The target is a peptidoglycan binding-like domain-containing protein from Streptomyces: MNLLPARAAASAALTVSLLLGSAAAASAASAPAEPDLTGLSCGYDNRTPPPPVTLGAKGRTVMEARCLLTFWTGLQATEEEPRDVFGPDAESATRFFQEKRGLPGTGVVDAATWTELRHS

The starting binder is a nanobody, numbered sequentially along its chain: QVQLVESGGGVVQPGRSLRLSCAASGFTSSIAQMGWYRQAPGKQRELVASISFRMGGTNYADSVKGRFTISRDNSKNTMYLQMNSLKPEDTAVYYCATNTVNLATGTFYYHWGQGTQVTVSS

Predicted starting complex, target first:
Amino acid sequence: MNLLPARAAASAALTVSLLLGSAAAASAASAPAEPDLTGLSCGYDNRTPPPPVTLGAKGRTVMEARCLLTFWTGLQATEEEPRDVFGPDAESATRFFQEKRGLPGTGVVDAATWTELRHS
Amino acid sequence: QVQLVESGGGVVQPGRSLRLSCAASGFTSSIAQMGWYRQAPGKQRELVASISFRMGGTNYADSVKGRFTISRDNSKNTMYLQMNSLKPEDTAVYYCATNTVNLATGTFYYHWGQGTQVTVSS
């Protein structure tokens, strides 16, 4: 098993599928510290980080936040709160996520929350 | 494809217990949530219990709180429903279900098992 998330498709398409390659790392310690900007993404908003998302927000950035929140927390869209609306369900899922990651439980997807949503 | 196989159903007397299992296989890395749903004859399918796959948050229908417990074994991709203090109104077909997310496309899919019958009668 391994830890290498693939570059591209990685894997999703190939392995499992099963389940995974390795610390290619070979302990390469000489590179500068690299922010983990290539972590999880749903492709709706690729900024690093996207703008903060709070109750009442709408649009593609919300779709990004909700997609990542679904991956981590199981948040689901409904007719009352669809994929592009950041409503009370998304806010509650955000607080739950924040609590599990040791962040302040504000319910706002701020820069720190974006970083944790994208960090595997 | 995610494949879900339920087991553990049966006929029991009121007040007794059953434990349902749901084994997931296939592309399990995309699973976001797993849950148990039930459908009694003539009724709509309803959520019984769900669990967040990665973070473990649980949710229960009011009618089963305190009697049913959902849990999962991460090492086996298996979800369980412990059903205690069973009542005749718990009689239904119980379905395992999962919600998956394709992160590359942002698409959600639902997958359902075939169902297992639970009958509670004297």

Every structure and binding outcome here is a computed prediction, and none has been measured.

The first candidate changes Gln33 to Leu in the binder's CDR1, where the glutamine rests against target Gly74 and hydrogen-bonds to target Gln76. Set against the starting design, the predicted advantage goes to the variant. In a shifted pose, leucine gives up the hydrogen bond but packs against both residues, suggesting that nonpolar contact is worth more here. This design becomes the baseline, the one to beat and build on.

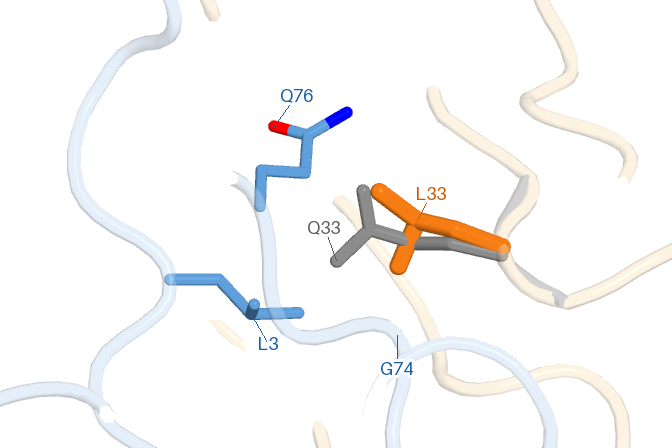
Gln33 to Leu, with the old binder overlaid on the new pose, the old side chain gray, the new one orange, and target Leu3, Gly74 and Gln76 blue. Throughout, dashed lines are the polar contacts of just the one model drawn; a bond that most other predictions lack is treated as absent in the text.

Next comes Tyr109 to Phe, at a CDR3 position with no consistent target contact. The predicted outcome for binding is a steep decline. The variant cannot be placed on the target with confidence, so contacts offer no explanation. Only a hydroxyl is removed, and it may help hold the loop in shape.

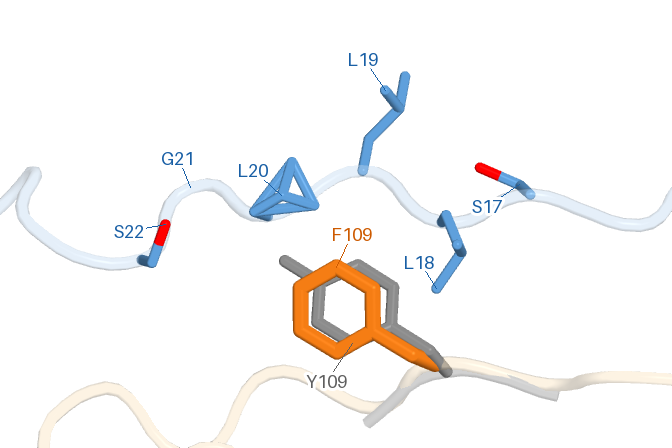
Tyr109 to Phe, overlaid on the earlier pose beside target Ser17 through Ser22.

Binder Phe108, also in CDR3, lies against Cys67 and Thr70 on a target helix. Changing Phe108 to Asp gives a large gain in predicted affinity. The aspartate only grazes target Gln76, but the binder repositions: its Arg54 gains a hydrogen bond to the backbone of target Phe71, and its Asn99 packs against and hydrogen-bonds to Gln76. Removing the bulky ring probably lets these other residues engage. Asp108 joins the baseline.

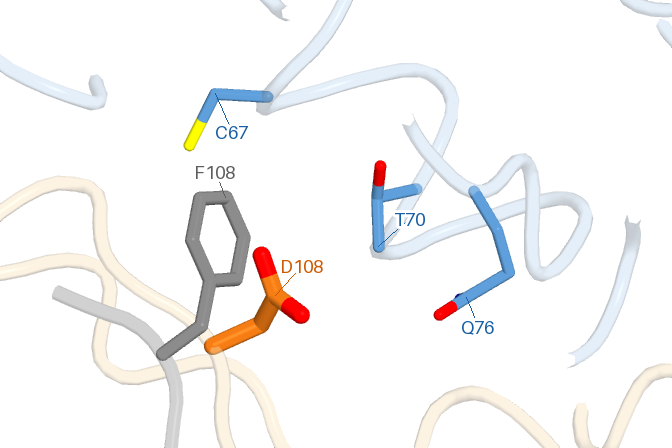
Phe108 to Asp, with target Cys67, Thr70 and Gln76.

Tyr110 to Asp replaces a CDR3 residue that hydrogen-bonds to target Gln76. This candidate is predicted to perform on par with the baseline. Asp110 just brushes Gln76 and the target's N-terminus, while binder Tyr37 picks up hydrogen bonds to the backbone of target Leu3 and Leu4. The gains and losses may cancel, and the baseline is unchanged.

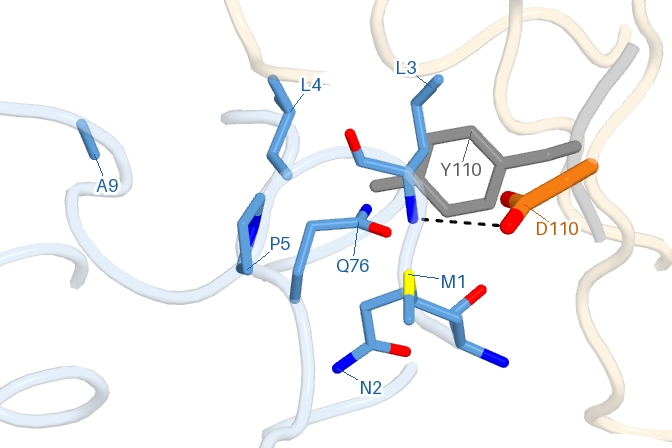
Tyr110 to Asp, with target Met1 through Pro5, Ala9 and Gln76.

In CDR3, Val101 sits against target Thr70 and Phe71. With Val101 to Tyr, affinity is estimated to be far lower than the baseline's. No reliable pose emerges, though a plausible reading is that a large ring cannot fit where the compact valine meets the helix. Valine stays.

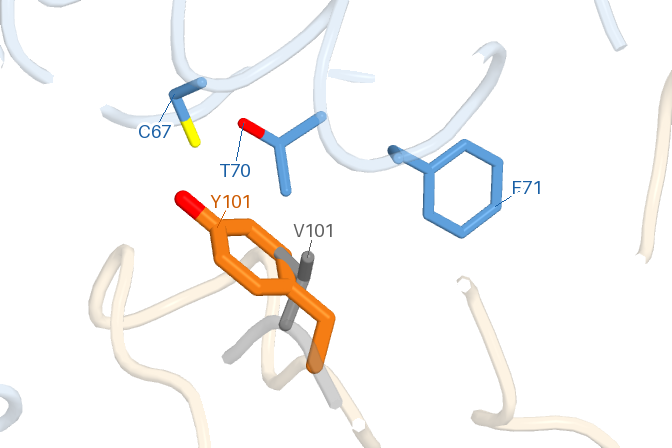
Val101 to Tyr, with target Cys67, Thr70 and Phe71.

Asn59 to Val alters a CDR2 residue that has no stable contact with the target. Against the baseline, predicted binding is a tie. The pose moves, but valine finds no lasting partner either, which may be why trading polar for nonpolar matters so little. The substitution is not kept.

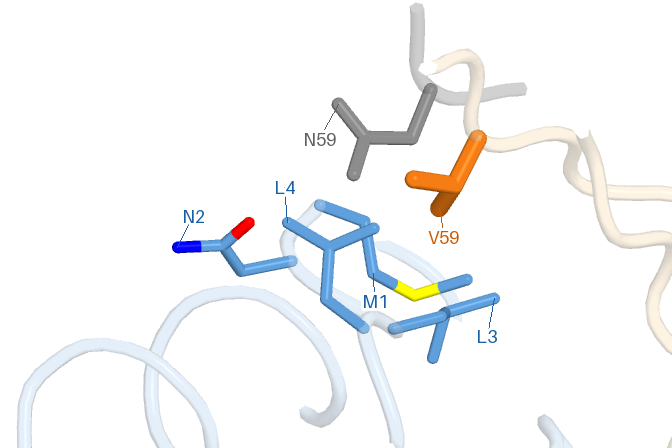
Asn59 to Val, with target Met1 through Leu4.

Another candidate changes the binder's Tyr109 to Met, with the tyrosine still lacking a regular target contact. The computed result is a sharp decline in binding. The binder adopts a different pose, in which methionine also makes no steady contact. Since Phe fares badly too, tyrosine may be supporting the binder's own structure, and it is retained.

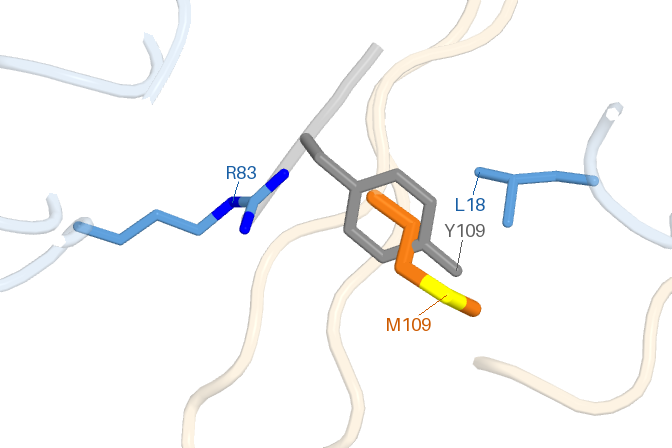
Tyr109 to Met, with the old binder overlaid on the new pose near target Leu18 and Arg83.

Leu103 to Val shortens a CDR3 side chain that leans on target Phe71. Modelled against the target, the variant shows a loss in affinity. Valine still reaches Phe71 and adds both packing and a backbone-to-backbone hydrogen bond with target Cys42, so the contacts do not account for the loss. The baseline keeps leucine.

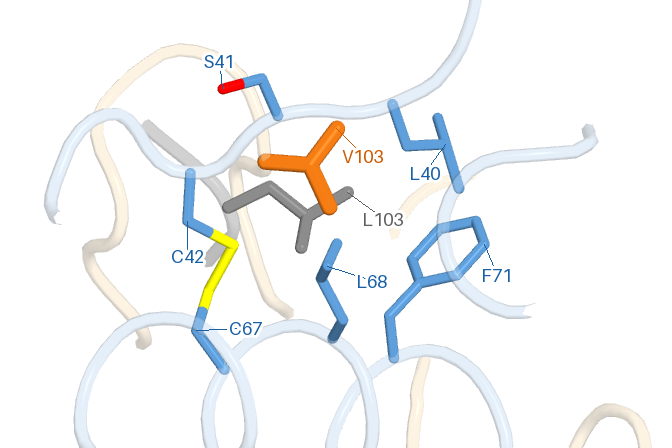
Leu103 to Val, with target residues including Leu40, Cys42 and Phe71.

Three substitutions now arrive together: Ser52 to Gly and Phe53 to Tyr in CDR2, and Tyr110 to Asp in CDR3. Ser52 touches target Thr73 and hydrogen-bonds to the backbone of target Trp72 and Thr73, Phe53 has no steady partner, and Tyr110 hydrogen-bonds to target Gln76. The candidate is predicted to perform better than the baseline.

Afterward, Gly52 only skims Thr73, Tyr53 remains unengaged, and Asp110 lightly touches target Ala13 and Gln76. Binder Ala32 also loses contact with target Phe71. These contacts do not explain the gain, which may come from the shifted pose. Asp110 alone was neutral, and no single change can be credited. All three enter the baseline.

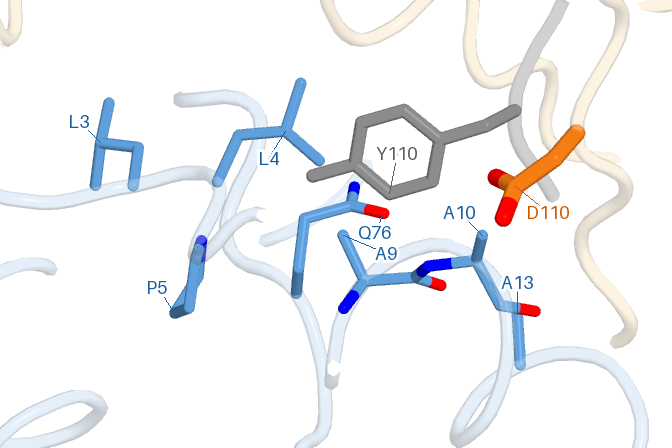
Tyr110 to Asp, with target residues including Leu3, Ala13 and Gln76.

Gly106 in CDR3 hydrogen-bonds through its backbone to target Tyr44. The Gly106 to Thr variant has an estimated affinity below the baseline's. Threonine packs against target Cys42, but the Tyr44 bond disappears, as does the one from binder Asn99 to target Gln76. A side chain here probably displaces the loop, and glycine stays.

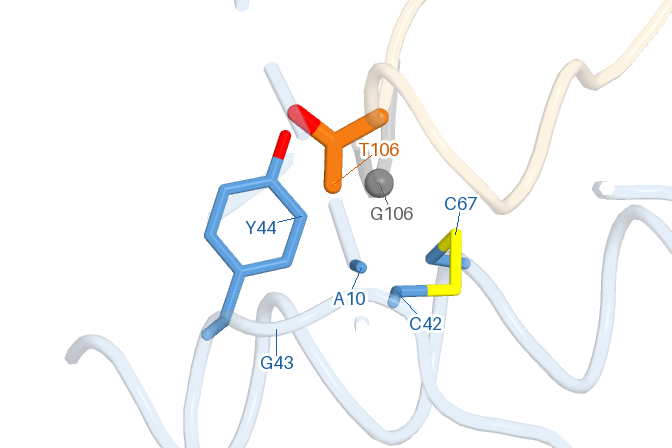
Gly106 to Thr, with target residues including Cys42, Gly43 and Tyr44.

Val101 to Tyr returns on the updated baseline, where the binder's valine contacts target Phe71. The predicted advantage lies with the baseline, by a wide margin. Tyrosine meets target Cys67 instead, and the binder loses its Gly106 bond to target Tyr44, along with packing by Ala32 and Asn99. The ring seems to push the binder out of position, and new contacts at the target's N-terminus do not compensate.

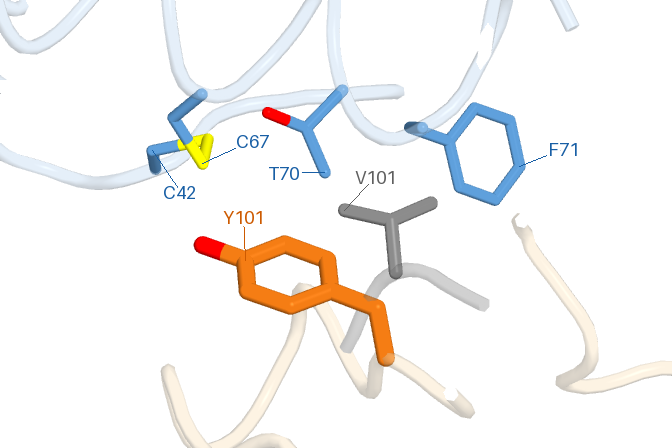
Val101 to Tyr, with target Cys42, Cys67, Thr70 and Phe71.

The next change is Thr58 to Met, at a CDR2 position without a persistent target contact. Predicted binding is essentially unchanged. Methionine likewise makes no steady contact despite a shift in pose, so its extra length apparently goes unused. Threonine is retained.

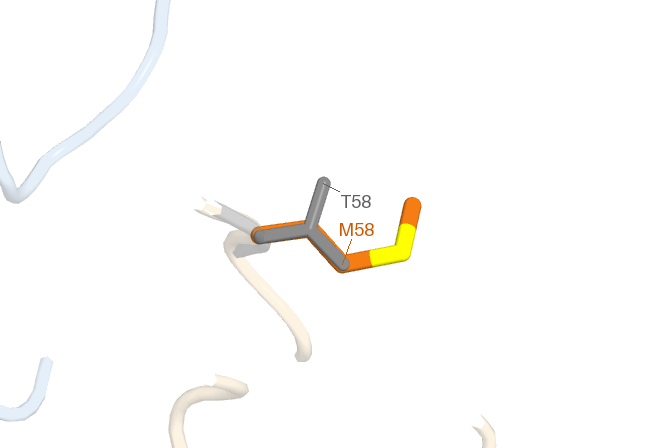
Thr58 to Met, with the old binder overlaid on the new pose and no target residue close enough to draw.

Met55 in CDR2 nestles among target Trp72, Phe96, Phe97, Lys100 and Arg101. Changing Met55 to Ser brings a large loss in computed affinity. No pose can be assigned with confidence. A small polar side chain presumably cannot fill a site lined by aromatic rings and the hydrocarbon stems of lysine and arginine. Methionine stays.

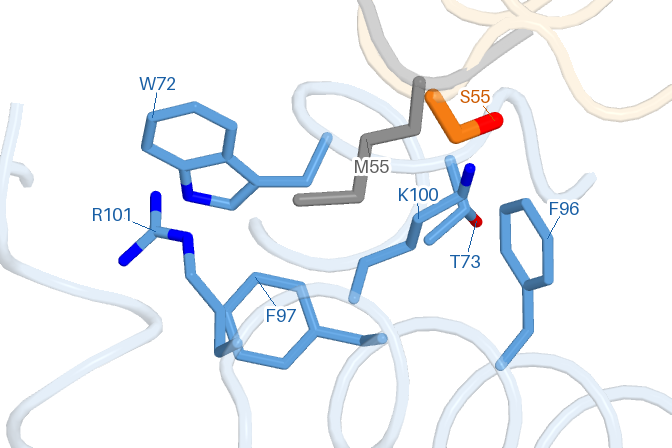
Met55 to Ser, overlaid on the earlier pose among target Trp72, Thr73, Phe96, Phe97, Lys100 and Arg101.

Gly106 to Leu revisits the binder residue whose backbone bonds to target Tyr44. This candidate is expected to perform far worse than the baseline. Leucine makes only glancing contact with target Cys42 and Tyr44, the hydrogen bond is gone, and binder Asn99 stops packing against target Gln76. As with threonine, the loop appears to need glycine's small size or flexibility.

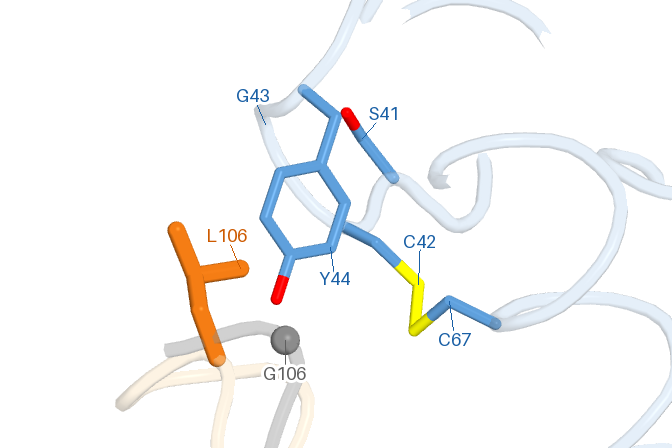
Gly106 to Leu, with target Ser41 through Tyr44 and Cys67.

Another candidate combines Asn99 to Arg, Thr105 to Ser and Thr107 to Ser in CDR3. Asn99 packs against and hydrogen-bonds to target Gln76, Thr105 grazes target Cys42 and Tyr44, and Thr107 grazes Tyr44. Affinity is estimated to be lower than the baseline's.

Arg99 touches target Asn2, Leu3 and Gln76, but its hydrogen bond now goes to Asn2. Ser105 keeps its light contacts, Ser107 has no steady one, and binder Ala32 regains target Phe71. Losing the Gln76 bond may contribute, though the three effects cannot be separated. None of these substitutions is kept.

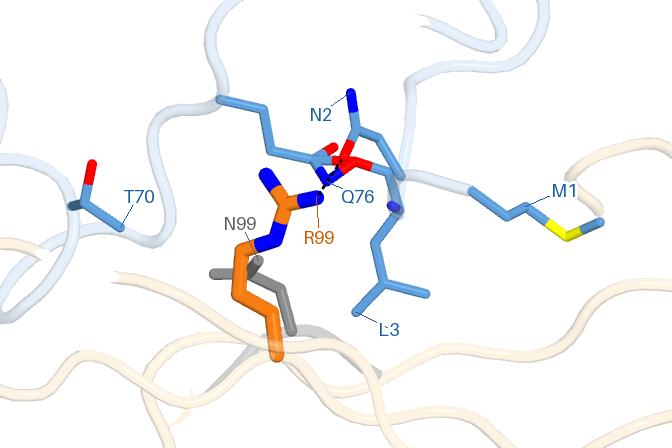
Asn99 to Arg, with target Met1, Asn2, Leu3, Thr70 and Gln76.

The best design overall carries Gln33 to Leu, Ser52 to Gly, Phe53 to Tyr, Phe108 to Asp and Tyr110 to Asp. It has a confidently modelled interface and is predicted to bind far better than the start. Its sequence is: QVQLVESGGGVVQPGRSLRLSCAASGFTSSIALMGWYRQAPGKQRELVASIGYRMGGTNYADSVKGRFTISRDNSKNTMYLQMNSLKPEDTAVYYCATNTVNLATGTDYDHWGQGTQVTVSS

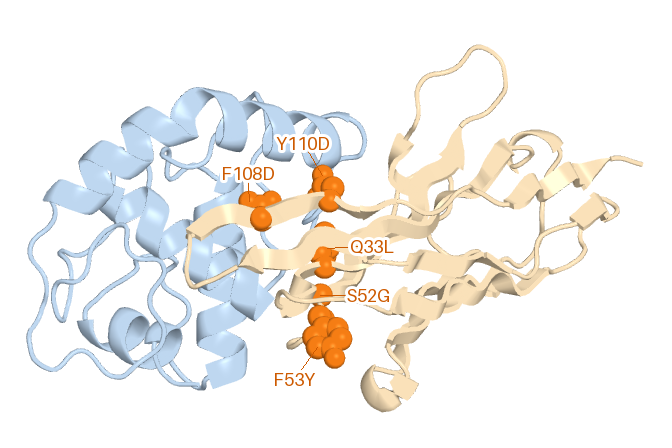
The whole final complex, with the target pale blue, the binder pale orange and the side chains that differ from the start as orange spheres.

For this target, the predictions favor nonpolar side chains of the right size around its stretch from Thr70 to Gln76. On the binder, that means a long, hydrophobic Met55 among target Trp72, Phe96 and Phe97, a compact Val101 and a longer Leu103 against target Phe71, and Leu33 over target Leu4, Gly74 and Gln76. Hydrogen bonds complete the fit, from binder Arg54 to the target's Phe71 backbone, from binder Asn99 to target Gln76, and from the binder's Gly106 backbone to target Tyr44.

The predictions also prefer a small, polar Asp to Phe at binder position 108, and Tyr at 109 despite its lack of steady target contact. They are indifferent to the changes tried at 58 and 59. They argue against a bulky ring at 101, a small polar residue at 55, a shorter side chain at 103 and an added side chain at 106.